Shaping a nanobody against a phage tail protein

An arginine projected from a helix of the target, a phage tail protein from Actinomycetes, placing a positive charge beside a strand that carried valine, methionine and isoleucine. A nanobody directed at this site was varied in rounds, each variant being made from, and compared with, the best design so far, called the incumbent. All structures and outcomes were computed, and none was measured.

Target sequence: MGVFVRIRGWLECDDRQLTQVEEIVQADDADQTYSGGWTFPPRQYNFTNWVFYGAEMRARSVDWFLERLRSVARIPASDDDGDLITGLFFVSHEVDGMSEWQVRDGTVMIQAASQEYQFLDE

Starting nanobody: EVQLVESGGGVVQPGGSLRLSCAASGFTFRDYAMYWYRQAAGIERELIASIIWGGITFYVDSVKGRFTISRDNSENTMYLQMNSLRAEDTGLYYCARSKEQQYYDMDQVNKDDMYWGQGTLVTVSS

Predicted structure:
Amino acid sequence: MGVFVRIRGWLECDDRQLTQVEEIVQADDADQTYSGGWTFPPRQYNFTNWVFYGAEMRARSVDWFLERLRSVARIPASDDDGDLITGLFFVSHEVDGMSEWQVRDGTVMIQAASQEYQFLDE
Amino acid sequence: EVQLVESGGGVVQPGGSLRLSCAASGFTFRDYAMYWYRQAAGIERELIASIIWGGITFYVDSVKGRFTISRDNSENTMYLQMNSLRAEDTGLYYCARSKEQQYYDMDQVNKDDMYWGQGTLVTVSS
């Protein structure tokens, strides 16, 4: 049997960035259904698009997910304001515990999740 | 005090297998990314594999599919299973822990910011 990882999180971006996010996260998802975990709620106001993710995947697929997040992180700011995509994901490995993945500053930073978030896996 | 002790090196024929171990102490093992490096004679240490939180592993192309990095957080031990060994795999193998807890990607791993073990010698020869 395989080991599973639970991923839950979100991204924040503008309209021009959103188009690229959709393209990246849905591309090249051959016989995989993990792209189905992405949800794109309609924008409520003029400024921020929210993109949510929730799914469980085999541990061997998590590096694929990371590479998609890295591609998203590299999406440039849409204009002179310099606003890059931001996001936060909690990635819970069945055996190795929870890590925190921050999308910001053009990259994905990974570290052990704070102890105060461990209740999410209880 | 951070201590890393490698073991499991030896002499093996091409096509053979070895399993290296790295016993860690002096820190909260599960909180850190761990790395294997190797050093052939006259060459700088090169990063070959990493393992981070979430069971995520990374490998350089030359070992991908042949080597498997793993860790046992309850035993404070990291492993490297090396299969289908080749002559070019000969060298000293070091386990390492980053001084930082954050991980970005394999290209940004800085060998100057590591705690190192003493190394274990792997020789692949007929």

Residues are numbered sequentially along each chain, not by an antibody scheme. In the starting model, the nanobody's CDR2 loop set Trp53 against target Ser99 and Ala112, Ile56 against target Val62 and Trp101, and Phe58 against target Leu66. In CDR3, Gln102 rested on target Met109, Tyr103 shared a main-chain hydrogen bond with target Ile110, and Tyr104 lay on target Thr107 and Met109 while making a backbone hydrogen bond to the helix arginine, Arg70.

Round 1 introduced Gly54Ser in CDR2, and the incumbent was predicted to remain by far the better binder. The glycine had grazed target His93 and Asp96, whereas the variant could not be placed reliably on the target. Glycine fits tight spaces and adopts backbone angles that other residues resist, and either property may have mattered here.

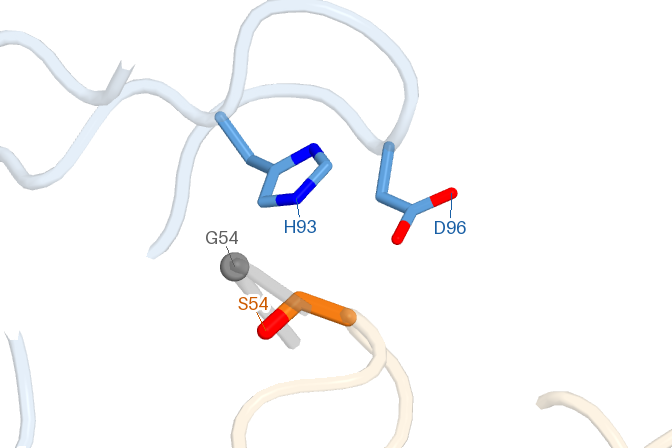
Gly54Ser, with the old residue in gray, the new side chain in orange, and target His93 and Asp96 in blue. Each close-up shows one of several predicted models, with close polar atoms joined by dashes; the text goes by what most predictions agree on, which may be fewer bonds.

Round 2 combined Trp53Met with Gly54Lys, which was expected to leave the nanobody binding far less tightly. No dependable model showed what became of the tryptophan's contacts with target Ser99 and Ala112. Losing Gly54 could have been enough, so the methionine could not be judged.

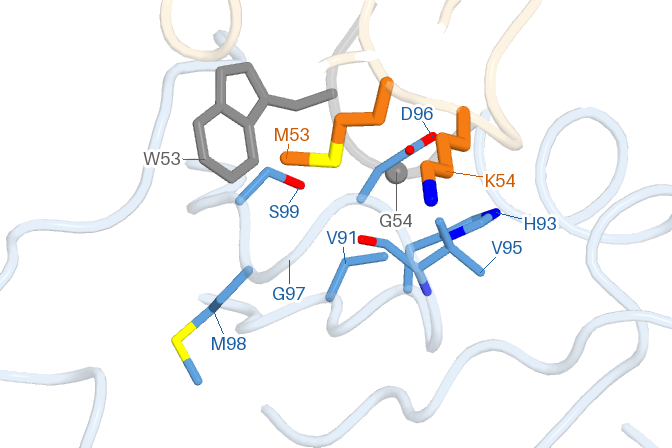
Trp53Met and Gly54Lys, laid onto the earlier pose, near target His93, Asp96 and Ser99.

With Tyr104Lys in round 3, the modelled nanobody held the target about as firmly. This CDR3 lysine kept the backbone hydrogen bond to target Arg70 and the contact with Met109, though not that with Thr107. Its long hydrocarbon stem plausibly stood in for part of the ring. The incumbent, with its tyrosine, was retained.

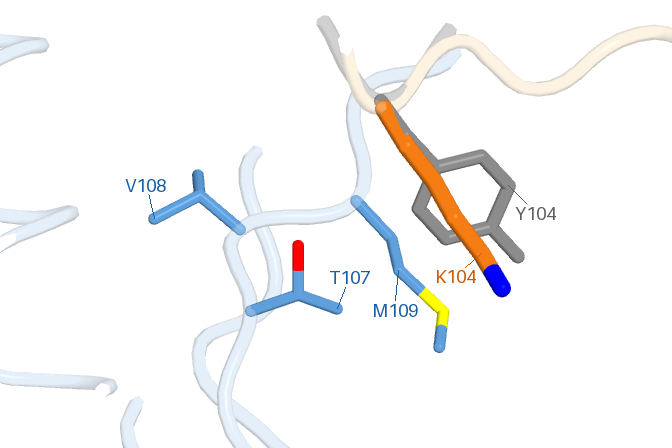
Tyr104Lys beside target Thr107, Val108 and Met109.

Round 4 tried Gly55Leu in CDR2, and the prediction left the incumbent the better binder. Like its neighbor, Gly55 had only brushed target His93 and Asp96. The variant had no trustworthy pose, and a branched, nonpolar side chain may have crowded this polar patch.

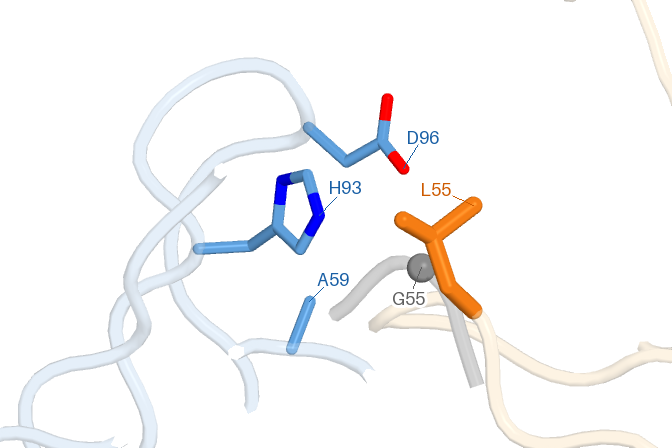
Gly55Leu near target Ala59, His93 and Asp96.

In round 5, Gly55Lys left the nanobody binding less tightly in the calculation. Lysine could in principle pair with target Asp96, but no reliable complex emerged. Since a greasy and a charged replacement both fell short, the loop probably benefited from glycine's small size or flexibility.

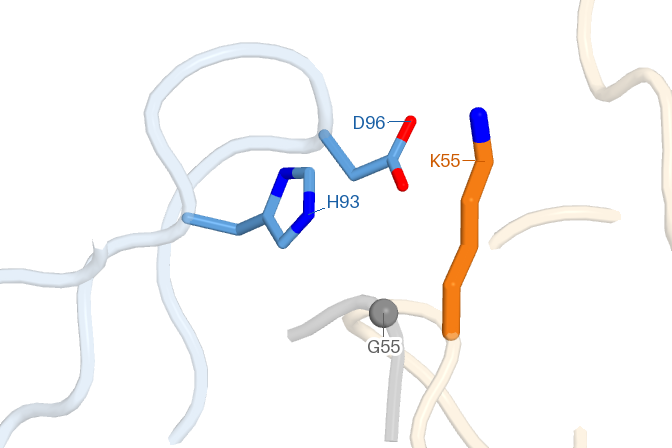
Gly55Lys near target His93 and Asp96.

With Trp53Lys and Gln102Leu in round 6, the nanobody was predicted to hold the target far less firmly. The mutations altered both the CDR2 contact with target Ser99 and Ala112 and the CDR3 contact with target Met109. The variant's placement was uncertain, and neither could be blamed alone.

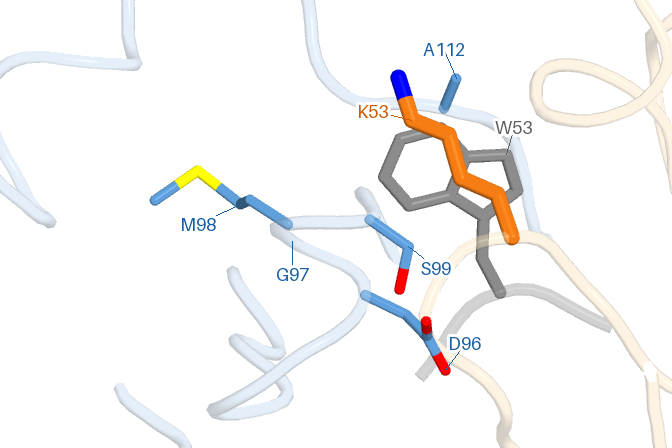
Trp53Lys near target Asp96, Ser99 and Ala112.

Round 7 made Gln101His in CDR3, and the incumbent remained the better binder by computation. The glutamine had lain at the fringe of the interface, just reaching target Ile110 and Gln111. A ring is less adaptable than a flexible amide, but without a credible pose the cause stayed unclear.

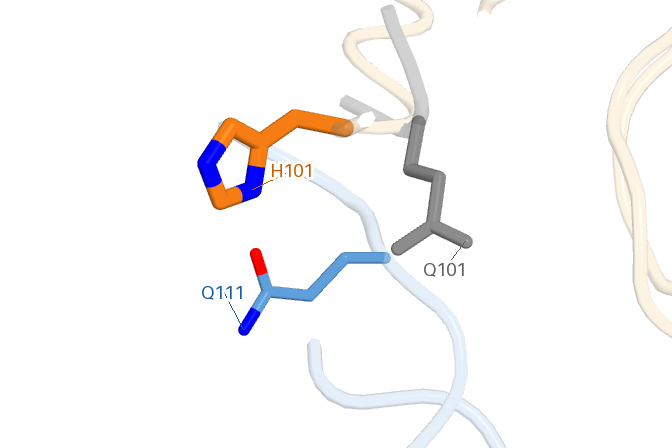
Gln101His beside target Gln111.

In round 8, Trp53Pro was expected to leave the nanobody binding more tightly. Where tryptophan had leaned on target Ser99 and Ala112, proline sat against Gln111 and Ala112, and binder Asp105 came into contact with target Arg70. Proline restricts its own backbone, so it may have steadied CDR2 while offering the strand a compact nonpolar surface. This variant became the incumbent.

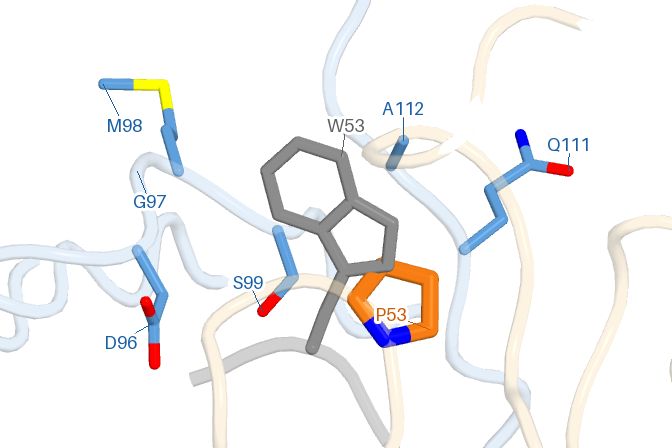
Trp53Pro among target Ser99, Gln111 and Ala112.

With Ile52Val in round 9, the modelled nanobody held the target more firmly. Both versions of this CDR2 residue made a hydrophobic contact with target Ile110, so the contacts did not explain the gain. Removing one carbon may have adjusted the local fit. Val52 was carried forward alongside Pro53.

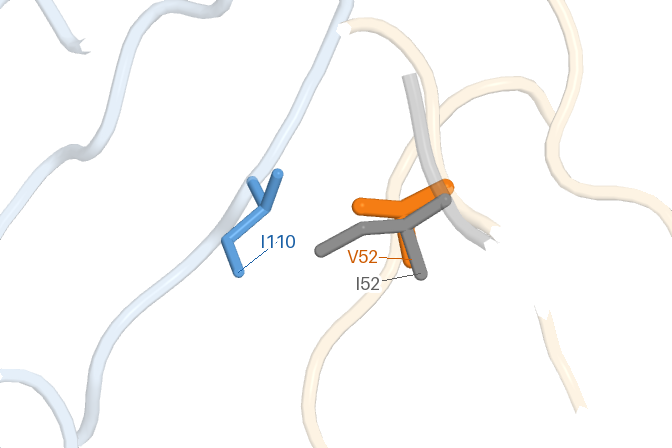
Ile52Val beside target Ile110.

Round 10 introduced Tyr104Asn, and the incumbent was predicted to be much the better binder. Asparagine lost the backbone hydrogen bond to target Arg70 and the contact with Thr107, and scarcely reached Met109. A new hydrogen bond from binder Gln102 to target Gln111 did not compensate. Taken with the tolerated lysine, this suggested that position 104 needed length and nonpolar surface more than aromaticity.

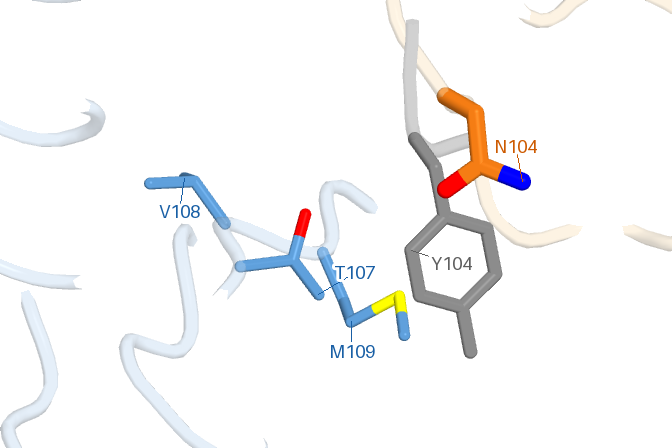
Tyr104Asn beside target Thr107, Val108 and Met109.

In round 11, Asp105Thr in CDR3 loosened the computed binding. Threonine still touched target Arg70, but a neutral hydroxyl could not preserve the aspartate's salt bridge. The missing charge pair was the likely cost, and Asp105 stayed.

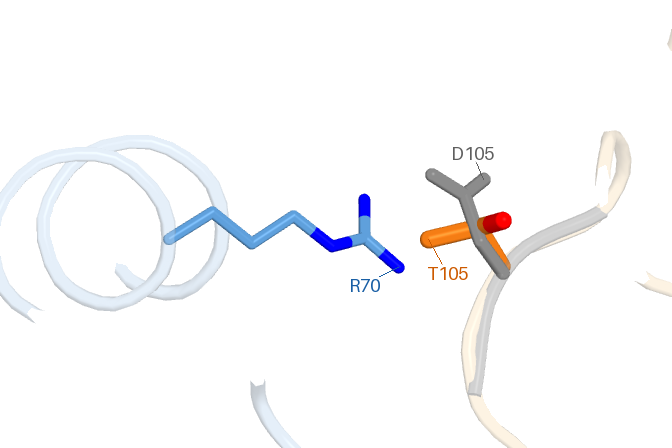
Asp105Thr beside target Arg70.

With Tyr103Trp in round 12, the nanobody's predicted hold was far weaker. The larger ring spread over the target's Gln102, Met109, Ile110 and Gln111 and hydrogen-bonded to Gln111, but the main-chain bond to target Ile110 passed from binder position 103 to Tyr104. Tyr104 left target Arg70 and Thr107, binder Asp105 bonded to that threonine instead, and binder Gln102 left target Met109. CDR3 had apparently slipped along the strand, at a cost the new contacts did not repay.

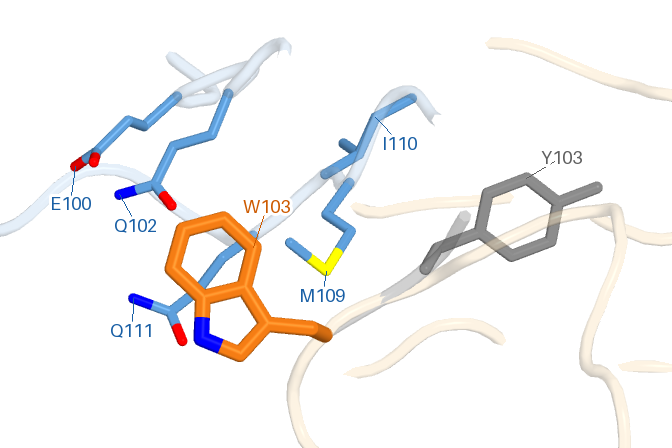
Tyr103Trp, with the old binder laid onto the new pose, near target Gln102, Met109, Ile110 and Gln111.

Round 13 paired Arg30Tyr in CDR1 with Gly54Leu, and the calculation left the incumbent far ahead. Arg30 had skimmed target Ala112, while Gly54 lay lightly against target His93, Asp96, Gly97 and Ser99. No convincing complex formed, as with the earlier replacements of Gly54, so the tyrosine's own effect was unknown.

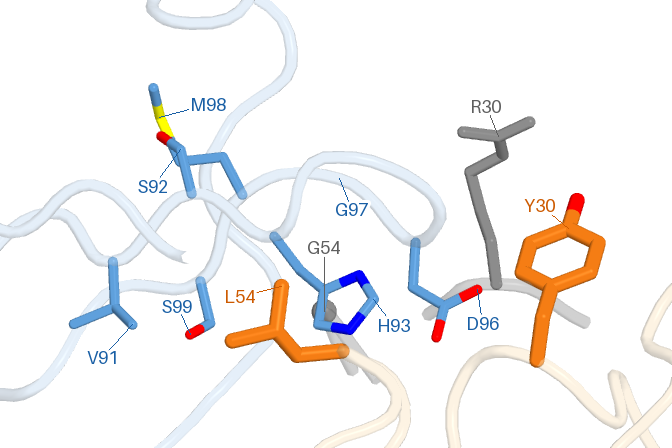
The Gly54Leu and Arg30Tyr variant, with target His93, Asp96, Gly97 and Ser99.

In round 14, Val52Met and Phe58Glu together were expected to leave the nanobody binding more tightly. Methionine kept the contact with target Ile110. Position 58 exchanged a hydrophobic contact with target Leu66 for a salt bridge to Arg70, despite the like charge of target Glu67 nearby, and binder Asp105 lost its contact and salt bridge with that arginine. The new charge pair, the fit of the flexible methionine, or both could have been responsible. Both mutations entered the incumbent.

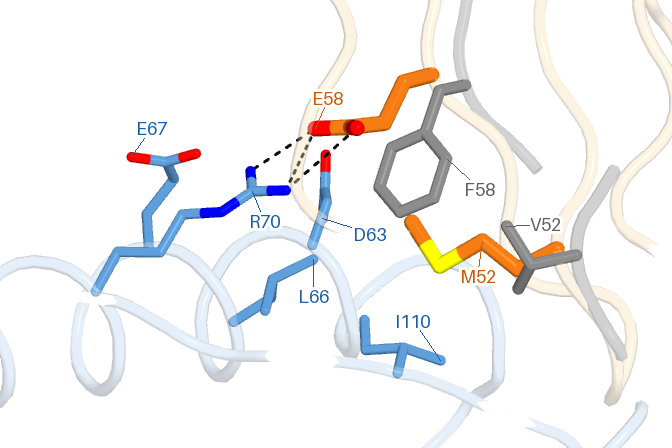
Phe58Glu and Val52Met with target Leu66, Glu67, Arg70 and Ile110.

With Gly54Tyr in round 15, the nanobody was computed to hold the target far less firmly. Glycine's light approach to target His93, Asp96, Gly97 and Ser99 gave way to an unresolved pose. Small serine and bulky tyrosine had each been costly alone, suggesting little tolerance for any side chain here.

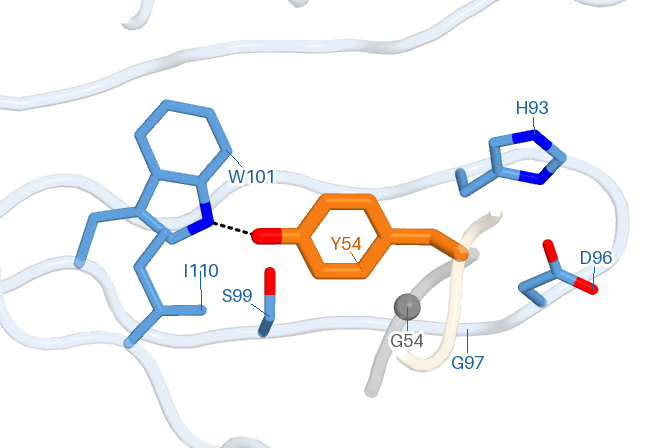
Gly54Tyr among target His93, Asp96, Ser99 and Trp101.

Round 16 joined Asp31Thr in CDR1 to Gln102Arg in CDR3, and the incumbent was predicted to bind far better. Position 31 still met target Ala112, position 102 still met target Met109, and binder Ile56 regained contact with target Trp101. These contacts did not account for the loss. Both mutations made the nanobody more positive, but their effects were not separated.

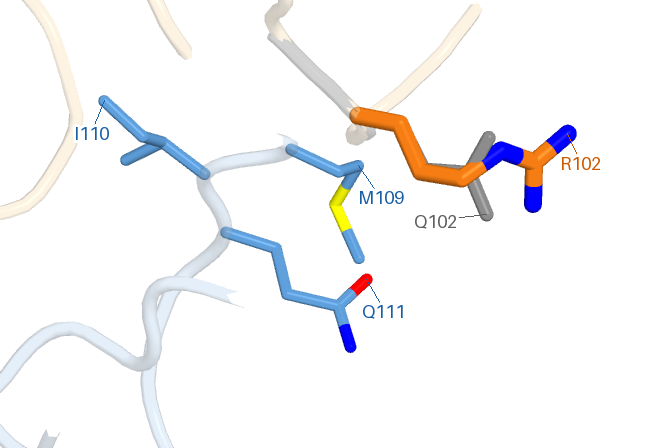
Gln102Arg beside target Met109, Ile110 and Gln111.

In round 17, Pro53Thr with Gly54Ser left the modelled binding far looser. The proline that had rested on target Gln111 and Ala112 was gone, and no reliable arrangement was found. Gly54Ser alone had been very damaging in the starting design, so little could be inferred about threonine.

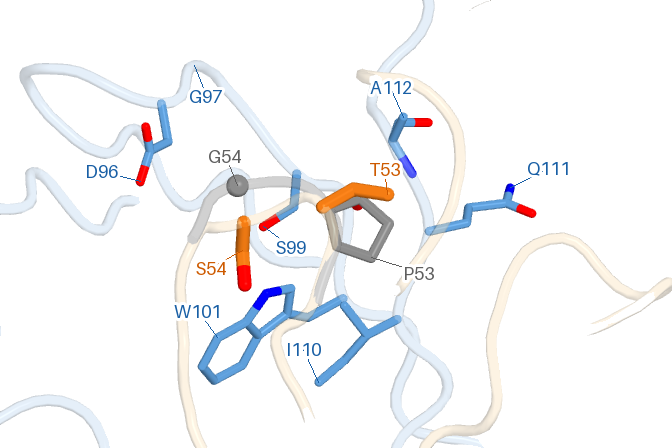
Pro53Thr and Gly54Ser, laid onto the earlier pose, near target Asp96, Ser99, Gln111 and Ala112.

With Glu58Lys and Gln108Tyr in round 18, the nanobody was predicted to hold the target much less firmly. Glu58 had paired with target Arg70, whereas Gln108 in CDR3 had hardly reached target Thr107. Repulsion between lysine and the arginine was a plausible cause, although the pose was uncertain and the tyrosine may have contributed.

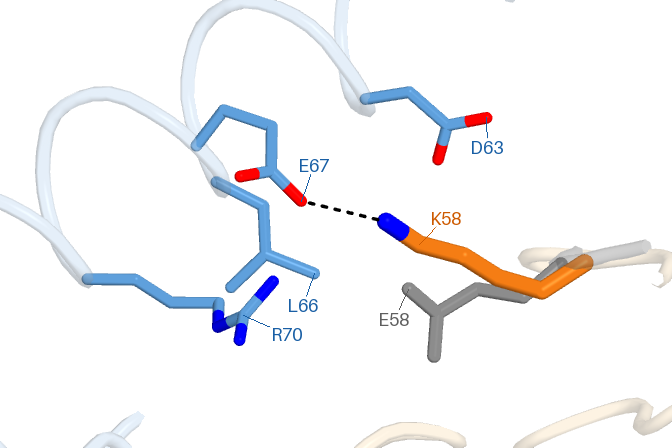
Glu58Lys near target Asp63, Leu66, Glu67 and Arg70.

The best design overall was that of round 14, which differed from the start by Ile52Met, Trp53Pro and Phe58Glu and was predicted to bind far better than it.

Final nanobody: EVQLVESGGGVVQPGGSLRLSCAASGFTFRDYAMYWYRQAAGIERELIASIMPGGITEYVDSVKGRFTISRDNSENTMYLQMNSLRAEDTGLYYCARSKEQQYYDMDQVNKDDMYWGQGTLVTVSS

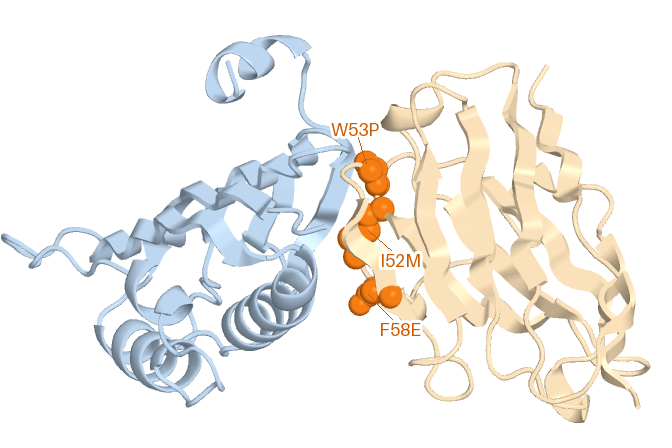
The whole final complex, with the target in pale blue, the nanobody in pale orange, and side chains that differ from the start as orange spheres.

The predictions favored a binder that covered the target strand from Thr107 to Ala112 and offered target Arg70 an acidic partner. Along the strand, binder Tyr103 supplied the main-chain bond to target Ile110, with binder Gln102 on target Met109 and a long side chain at 104, tyrosine or lysine, reaching the same methionine. A hydrophobic residue at binder position 52 met target Ile110, compact Pro53 met target Gln111 and Ala112, and binder Asp31 also touched that alanine. On the helix, binder Ile56 covered target Val62, and the arginine's partner was binder Asp105 or, in the best design, Glu58.

The predictions disfavored replacing binder Gly54 above all, and to a lesser degree Gly55. They also argued against a short polar residue at 104, tryptophan at 103, histidine at 101, and removing the acid paired with target Arg70 without supplying another. Positive charge at binder positions 53, 58 and 102 fared poorly too, although it was tested only alongside other mutations.